Client: What chemical problem does this site on the bacterial putative pterin-4-alpha-carbinolamine dehydratase pose?

Consultant: A binder has to cover greasy helical surface while satisfying the backbone and charged side chains of a neighboring strand. All structures and binding effects here are computed, with no experimental test behind them.

Client: The target sequence is: MPGRGKRAKAPAKAKAGKSTSGLTGWNKVSGRDAIAKTFVFPDFNQAFSFMGRVAMEAERLGHHPEWRNDYNRVEVTLTTHKVGRVTSRDIAFAKIIDQLAGLA

The starting design, a 63-residue minibinder, is: QELYSKSELEVLQLARREVYREQEEYPELLKGKRPVVEIREVWSPELGEMIFKATVYWLPINQ

Modelled complex:
Amino acid sequence: MPGRGKRAKAPAKAKAGKSTSGLTGWNKVSGRDAIAKTFVFPDFNQAFSFMGRVAMEAERLGHHPEWRNDYNRVEVTLTTHKVGRVTSRDIAFAKIIDQLAGLA
Amino acid sequence: QELYSKSELEVLQLARREVYREQEEYPELLKGKRPVVEIREVWSPELGEMIFKATVYWLPINQ
Repeated sequence: MPGRGKRAKAPAKAKAGKSTSGLTGWNKVSGRDAIAKTFVFPDFNQAFSFMGRVAMEAERLGHHPEWRNDYNRVEVTLTTHKVGRVTSRDIAFAKIIDQLAGLA
Repeated sequence: QELYSKSELEVLQLARREVYREQEEYPELLKGKRPVVEIREVWSPELGEMIFKATVYWLPINQ
């Protein structure tokens, strides 16, 4: 019985997400050394509440994002302008921002 | 509308107030539109330092 049984059963493996540097939902900005993520909230007031919390951390860290709020959506872009690239400061801030978004 | 402050928290608060003020003052003009706020740091030659600029504008809800 000659087997052409090369059908190895491979377990399905979850595809790597579109995360950058171990982050979830942060994506590289096209044509730029920067990362960005859009956060969605139930309404305008909650989006602005979130922006206020992030701004407090930005002031504490001396490191500020670029922002675009579109009603209930907040796009946050991070890069270290002094060196023109994403640094560990941006990665650490991205993690803080994710935690603040969880508090809604 | 463009708003400026040396404080990021203050310029956010000014932008939020401006959105509501415009809705109160121009309800028919802004019917069917949603607010957009952009914030970035800008150099102020007058102050010799970076400050924060907020731009408030409106887009049709379905765009």

How do they meet?

Consultant: The binder's first helix lies against target F44, F48, M51 and A55. Its second strand pairs with the target backbone at W67, N69 and Y71. Substitutions always refer to the binder, and each step builds on the running best, initially this design.

Client: The first step is R34M with P35K, on that strand. R34 forms a salt bridge with target D70, and P35 rests against target F44 and Y71. Where does this variant stand?

Consultant: Far behind in predicted binding. No reliable bound arrangement emerges, so its contacts are unknown. Losing both a charge pair and proline's rigidity may unsettle this end of the strand.

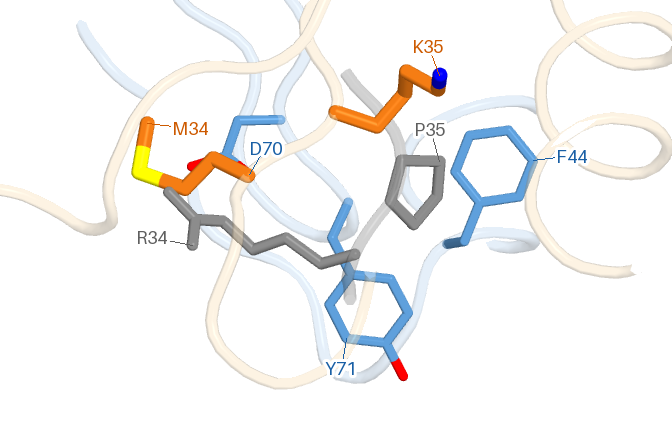
R34M and P35K near target F44, D70 and Y71, with old side chains gray, new ones orange and target residues blue. Here and below, any dashes link polar atoms that lie close in one sampled model; the text counts only contacts that most of the models share.

Client: Helix residue R16 hydrogen-bonds to target N45, and both it and strand residue V37 touch target F48. True or false: R16Q with V37I would outperform the running best.

Consultant: False, it is predicted to underperform. Q16 keeps F48 but loses the N45 bond, while I37 shifts to target F44. Either change could be responsible.

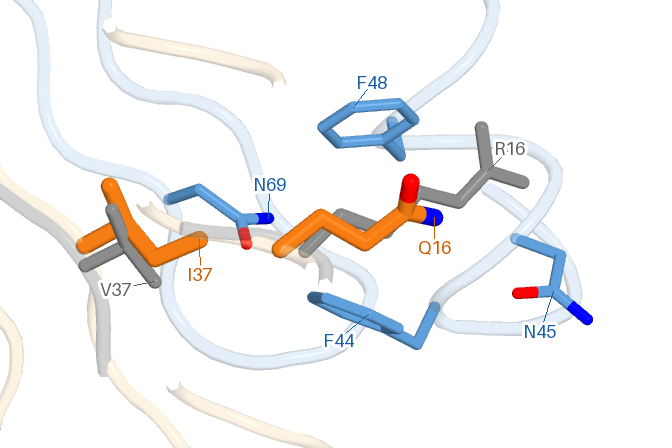
R16Q and V37I with target F44, N45, F48 and N69.

Client: On the helix, L9 touches target G52, A55 and M56, and V19 touches target F44. Does L9Y with V19W make the binder stick better?

Consultant: No, predicted binding is much worse. Y9 loses A55, and although W19 still meets F44, binder Y20 loses that residue and binder V37 loses F48. The bulky rings may prevent close seating.

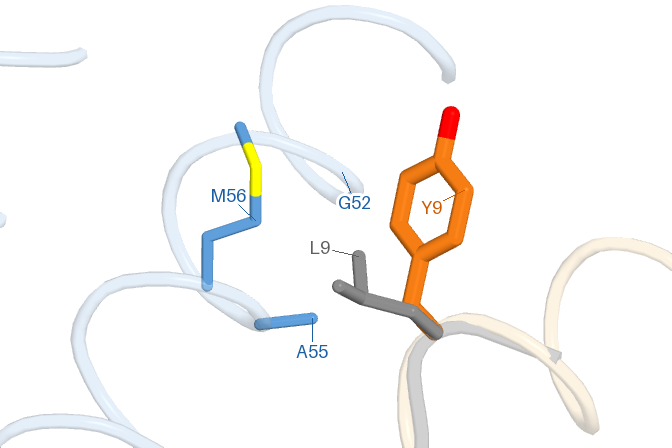
L9Y beside target G52, A55 and M56.

Client: Next is L9I, at that same helical patch, with E41Q, where the strand's glutamate touches target H64. How does it rank?

Consultant: Ahead in the predictions, so it becomes the running best. I9 keeps A55 and M56, gives up G52, and gains contact and a backbone hydrogen bond with target E59. Q41 still touches H64. Branching at 9 or removing the charge at 41 could explain the gain.

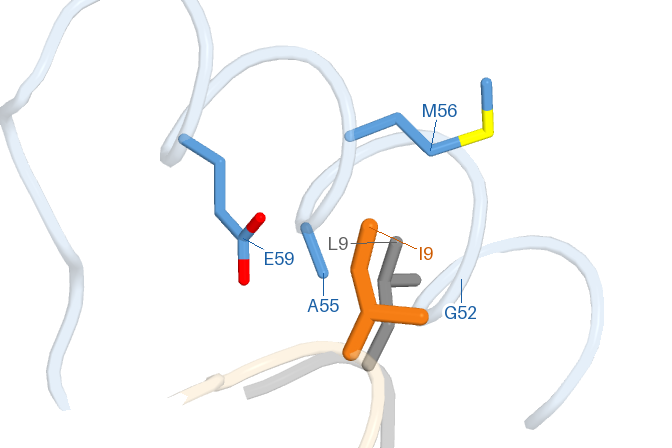
L9I among target G52, A55, M56 and E59.

Client: Helix residue E8 hydrogen-bonds to target H64 and W67, and R34 pairs with target D70. Is it true that E8M with R34Y would do better?

Consultant: False, it is expected to do far worse. M8 touches more of the target, including P65, but cannot make those side-chain hydrogen bonds. Y34 stays against D70 without a salt bridge, and binder Q41 loses H64. Added surface apparently cannot replace the polar links.

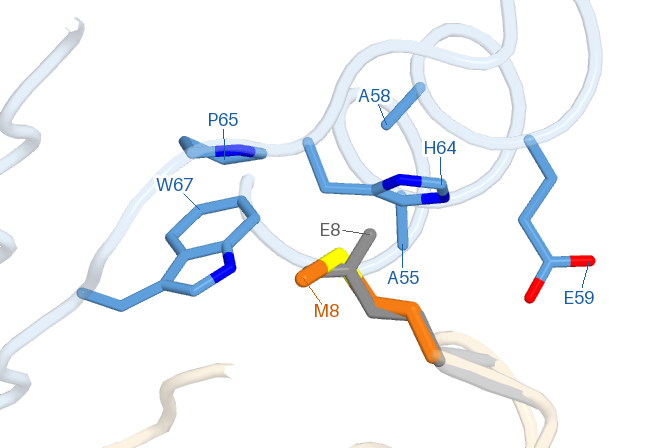
E8M near target A55, H64, P65 and W67.

Client: Does P35A alone improve binding? The proline sits against target F44 and Y71.

Consultant: No, modeled binding weakens. A35 retains the backbone hydrogen bond to Y71 but loses its packing against both aromatics. Proline's ring probably supplies useful surface as well as stiffness.

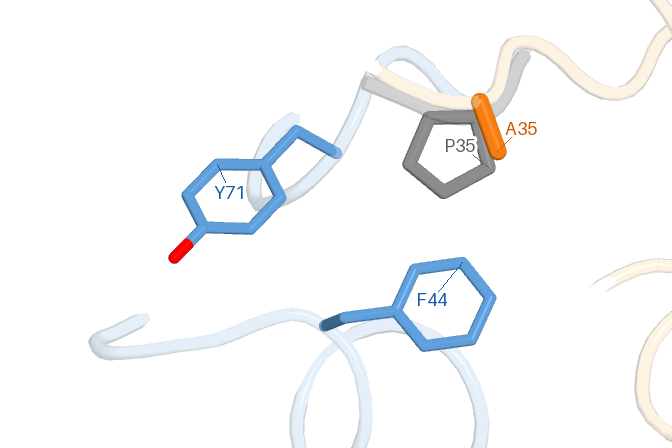
P35A beside target F44 and Y71.

Client: On the strand, V37 touches target F48 and Q41 touches target H64. Where does V37Q with Q41L land?

Consultant: Far behind, by prediction. Q37 moves to F44 and adds a hydrogen bond to target N69, while L41 only grazes H64. Binder S7 and I9 also lose their bonds to target E59. Placing an amide among aromatics may cost more than its new bond repays.

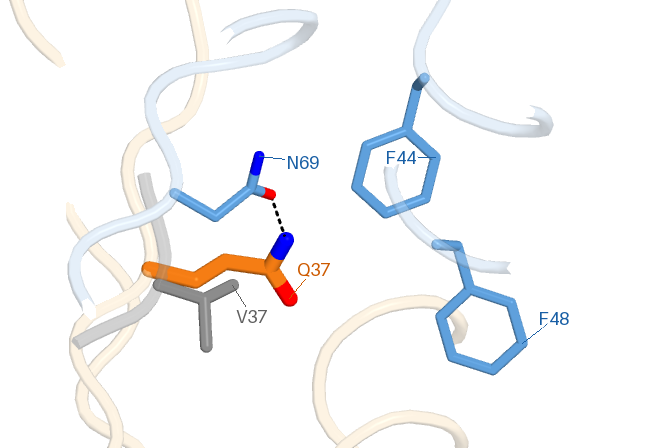
V37Q with target F44, F48 and N69.

Client: Helix residue Y20 lies against target F44 and hydrogen-bonds to target N45, while Q41 meets H64. True or false: Y20F with Q41M would come out on top.

Consultant: False, the prediction is weaker binding. F20 and M41 keep the packing, but the N45 bond disappears with the hydroxyl, and binder I9 loses its backbone bond to E59. The hydroxyl may matter, though M41 could share the blame.

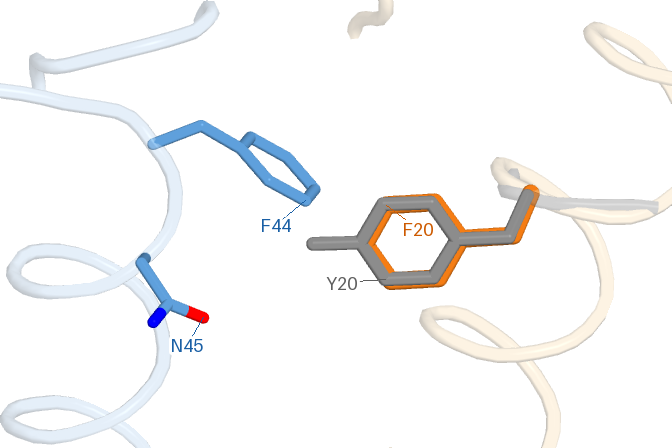
Y20F beside target F44 and N45.

Client: Does E8M with R34K help? These replace the partner of target H64 and W67 and the partner of target D70.

Consultant: No, computed binding is much worse. K34 preserves the salt bridge, though it loses contact with target Y71, and M8 again lacks glutamate's hydrogen bonds. A large loss despite the retained charge pair casts suspicion on M8.

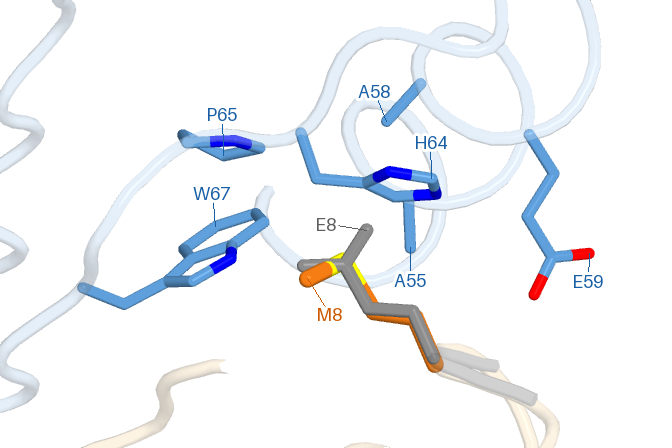
E8M with target A55, H64, P65 and W67.

Client: E8 and Q41 both touch target H64. Where does E8S with Q41S stand?

Consultant: Behind the running best in the modeling. S8 hydrogen-bonds to target E59 but no longer reaches H64 or W67, and S41 hardly meets H64. Serine seems too short to cover this patch.

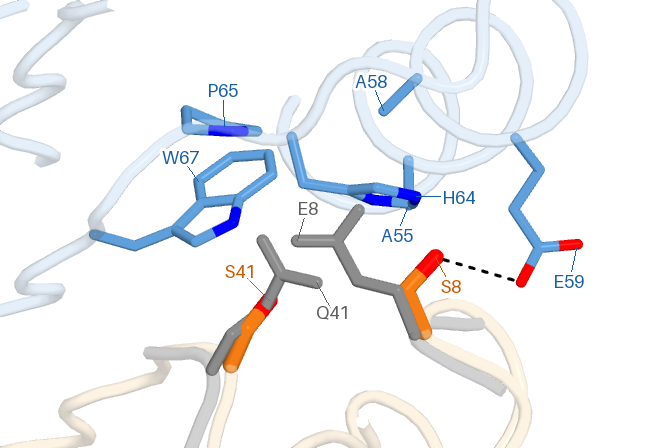
E8S and Q41S around target E59, H64 and W67.

Client: Take R34Y alone, replacing the arginine paired with target D70. True or false: it would outperform the running best.

Consultant: False, it is predicted to underperform. Y34 still touches D70 and Y71, so the missing salt bridge is the likely cost. The drop was larger with E8M included, suggesting that substitution does its own damage.

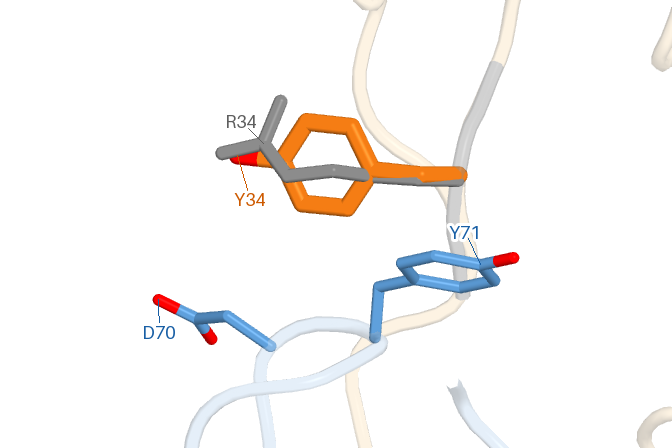
R34Y beside target D70 and Y71.

Client: E8 bonds to target H64 and W67, and strand residue I39 lies against W67. Does E8Q with I39Q tighten binding?

Consultant: No, it is expected to loosen it. Q8 keeps the H64 bond but loses W67, which gains a bond from Q39 instead. The helix's links to target E59 also go. The site may prefer a carboxylate at 8, a nonpolar group at 39, or both.

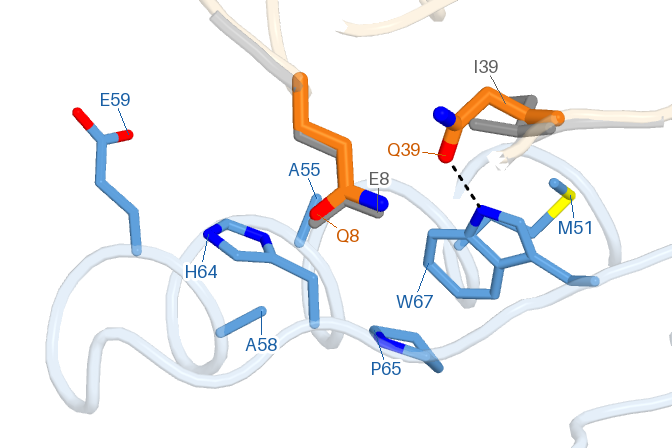
E8Q and I39Q near target A55, H64 and W67.

Client: Y20 engages target F44 and N45, and strand residue E38 forms a salt bridge with target R68. How does Y20A with E38Y compare?

Consultant: It trails in predicted binding. A20 has no stable contact, and Y38 touches R68 without pairing charges. Both remove plausible anchors, so their costs cannot be separated.

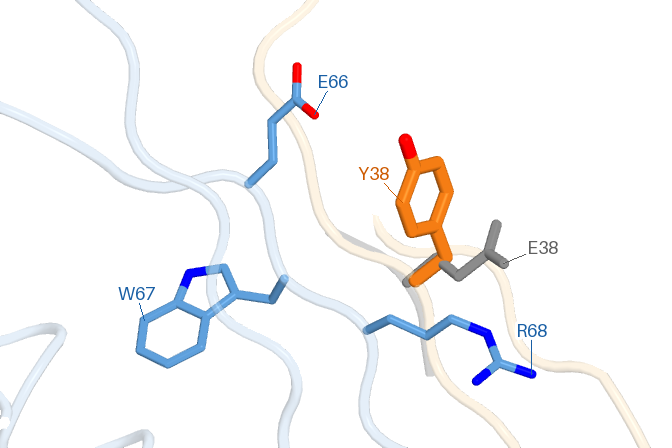
E38Y near target E66, W67 and R68.

Client: I39 meets target W67 through both backbone and side chain. True or false: I39V would beat the running best.

Consultant: True, according to the prediction, and it is carried forward. V39 keeps both interactions, while binder E8 and I9 lose backbone bonds to E59. The contacts do not explain the gain; perhaps a smaller group fits more easily beside the tryptophan.

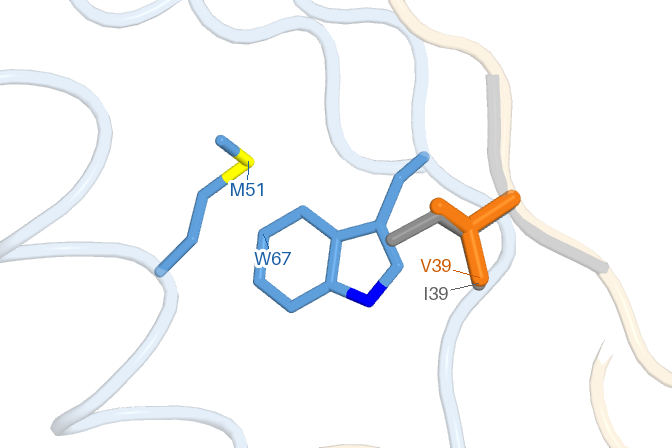
I39V with target M51 and W67.

Client: Loop residue S7 now has no lasting target contact, and helix residue L12 touches target F48 and M51. Does S7A with L12M bind better?

Consultant: No, worse in the model. A7 makes no stable contact either, and M12 trades F48 for target A55 and W67. Flexible methionine may fit less snugly, or serine may help the helix begin.

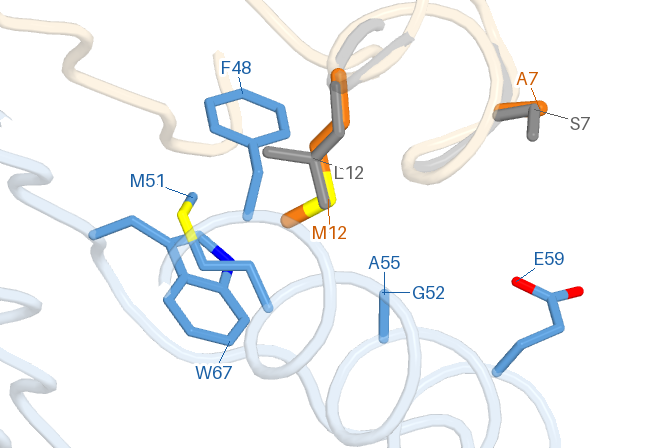
S7A and L12M near target F48, M51, A55 and W67.

Client: Where does V39L stand, replacing the valine against target W67?

Consultant: Behind, as computed. L39 keeps the same contacts, and binder E8 even regains its backbone bond to E59. Leucine's extra bulk probably suits this spot less well, consistent with valine outranking isoleucine.

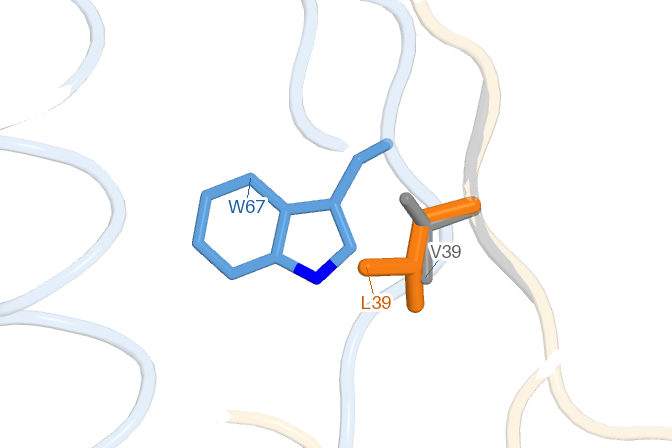
V39L beside target W67.

Client: In the running best, R16 rests on target F48. True or false: R16I would bind more strongly.

Consultant: False, it is predicted to bind far more weakly. I16 touches both F44 and F48, so the contacts alone do not explain it. Arginine's reach and charged tip, able to meet target N45 in some models, may suit this aromatic edge.

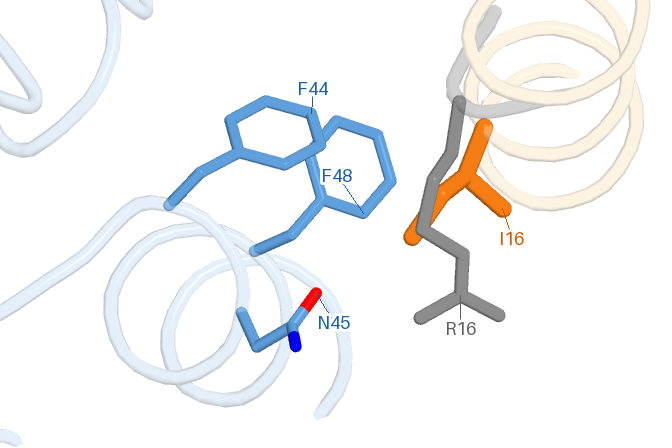
R16I with target F44, N45 and F48.

Client: On the strand, V36 touches target R68 and D70, and V39 touches target W67. Does V36I with V39A make the binder stick better?

Consultant: Yes, predicted binding improves, and both are kept. Each retains its contacts, binder R40 gains target E66, and binder L12 shifts from F48 to W67. Alanine may make room around the tryptophan, though isoleucine could also contribute.

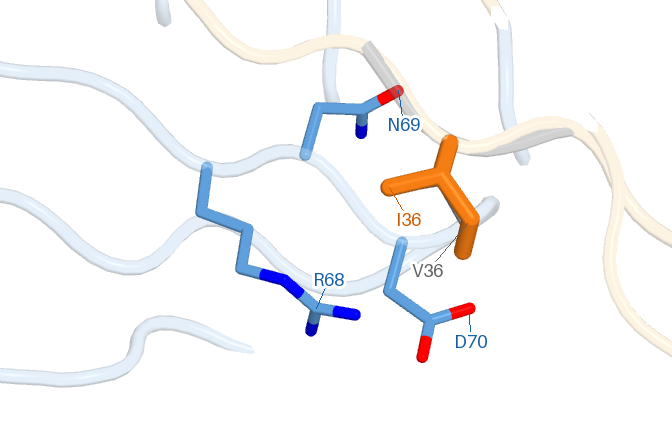
V36I beside target R68, N69 and D70.

Client: Which design is best overall?

Consultant: That one, carrying L9I, V36I, I39A and E41Q. Its modeled interface is confident, and its predicted binding is far better than the start's.

Its sequence is: QELYSKSEIEVLQLARREVYREQEEYPELLKGKRPIVEARQVWSPELGEMIFKATVYWLPINQ

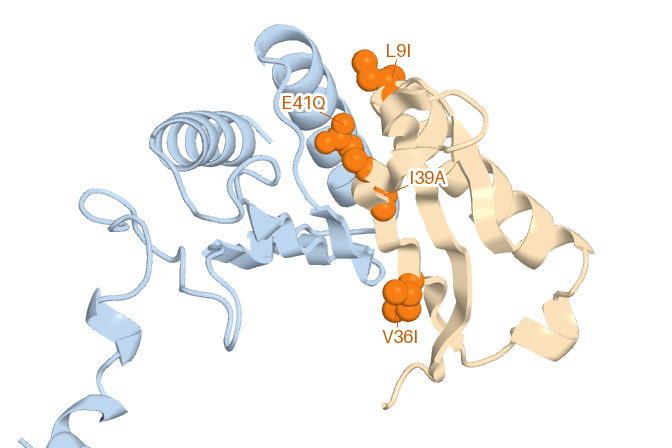
The final complex, with the target pale blue, the binder pale orange and side chains differing from the start as orange spheres.

Client: So what does this target want from a binder?

Consultant: The predictions favor a strand paired with target W67, N69 and Y71, carrying arginine at 34 for target D70, proline at 35 for the aromatics, and a small nonpolar residue at 39. On the helix, they favor arginine at 16 by target F48 and glutamate at 8 for target H64 and W67.

With evidence only from paired substitutions, they also favor aliphatic residues at binder positions 9, 12, 19, 36 and 37, tyrosine at 20, glutamate at 38 and glutamine at 41. They disfavor bulky rings at 9 and 19 together, crowding at 39, and trading polar anchors for extra greasy contact.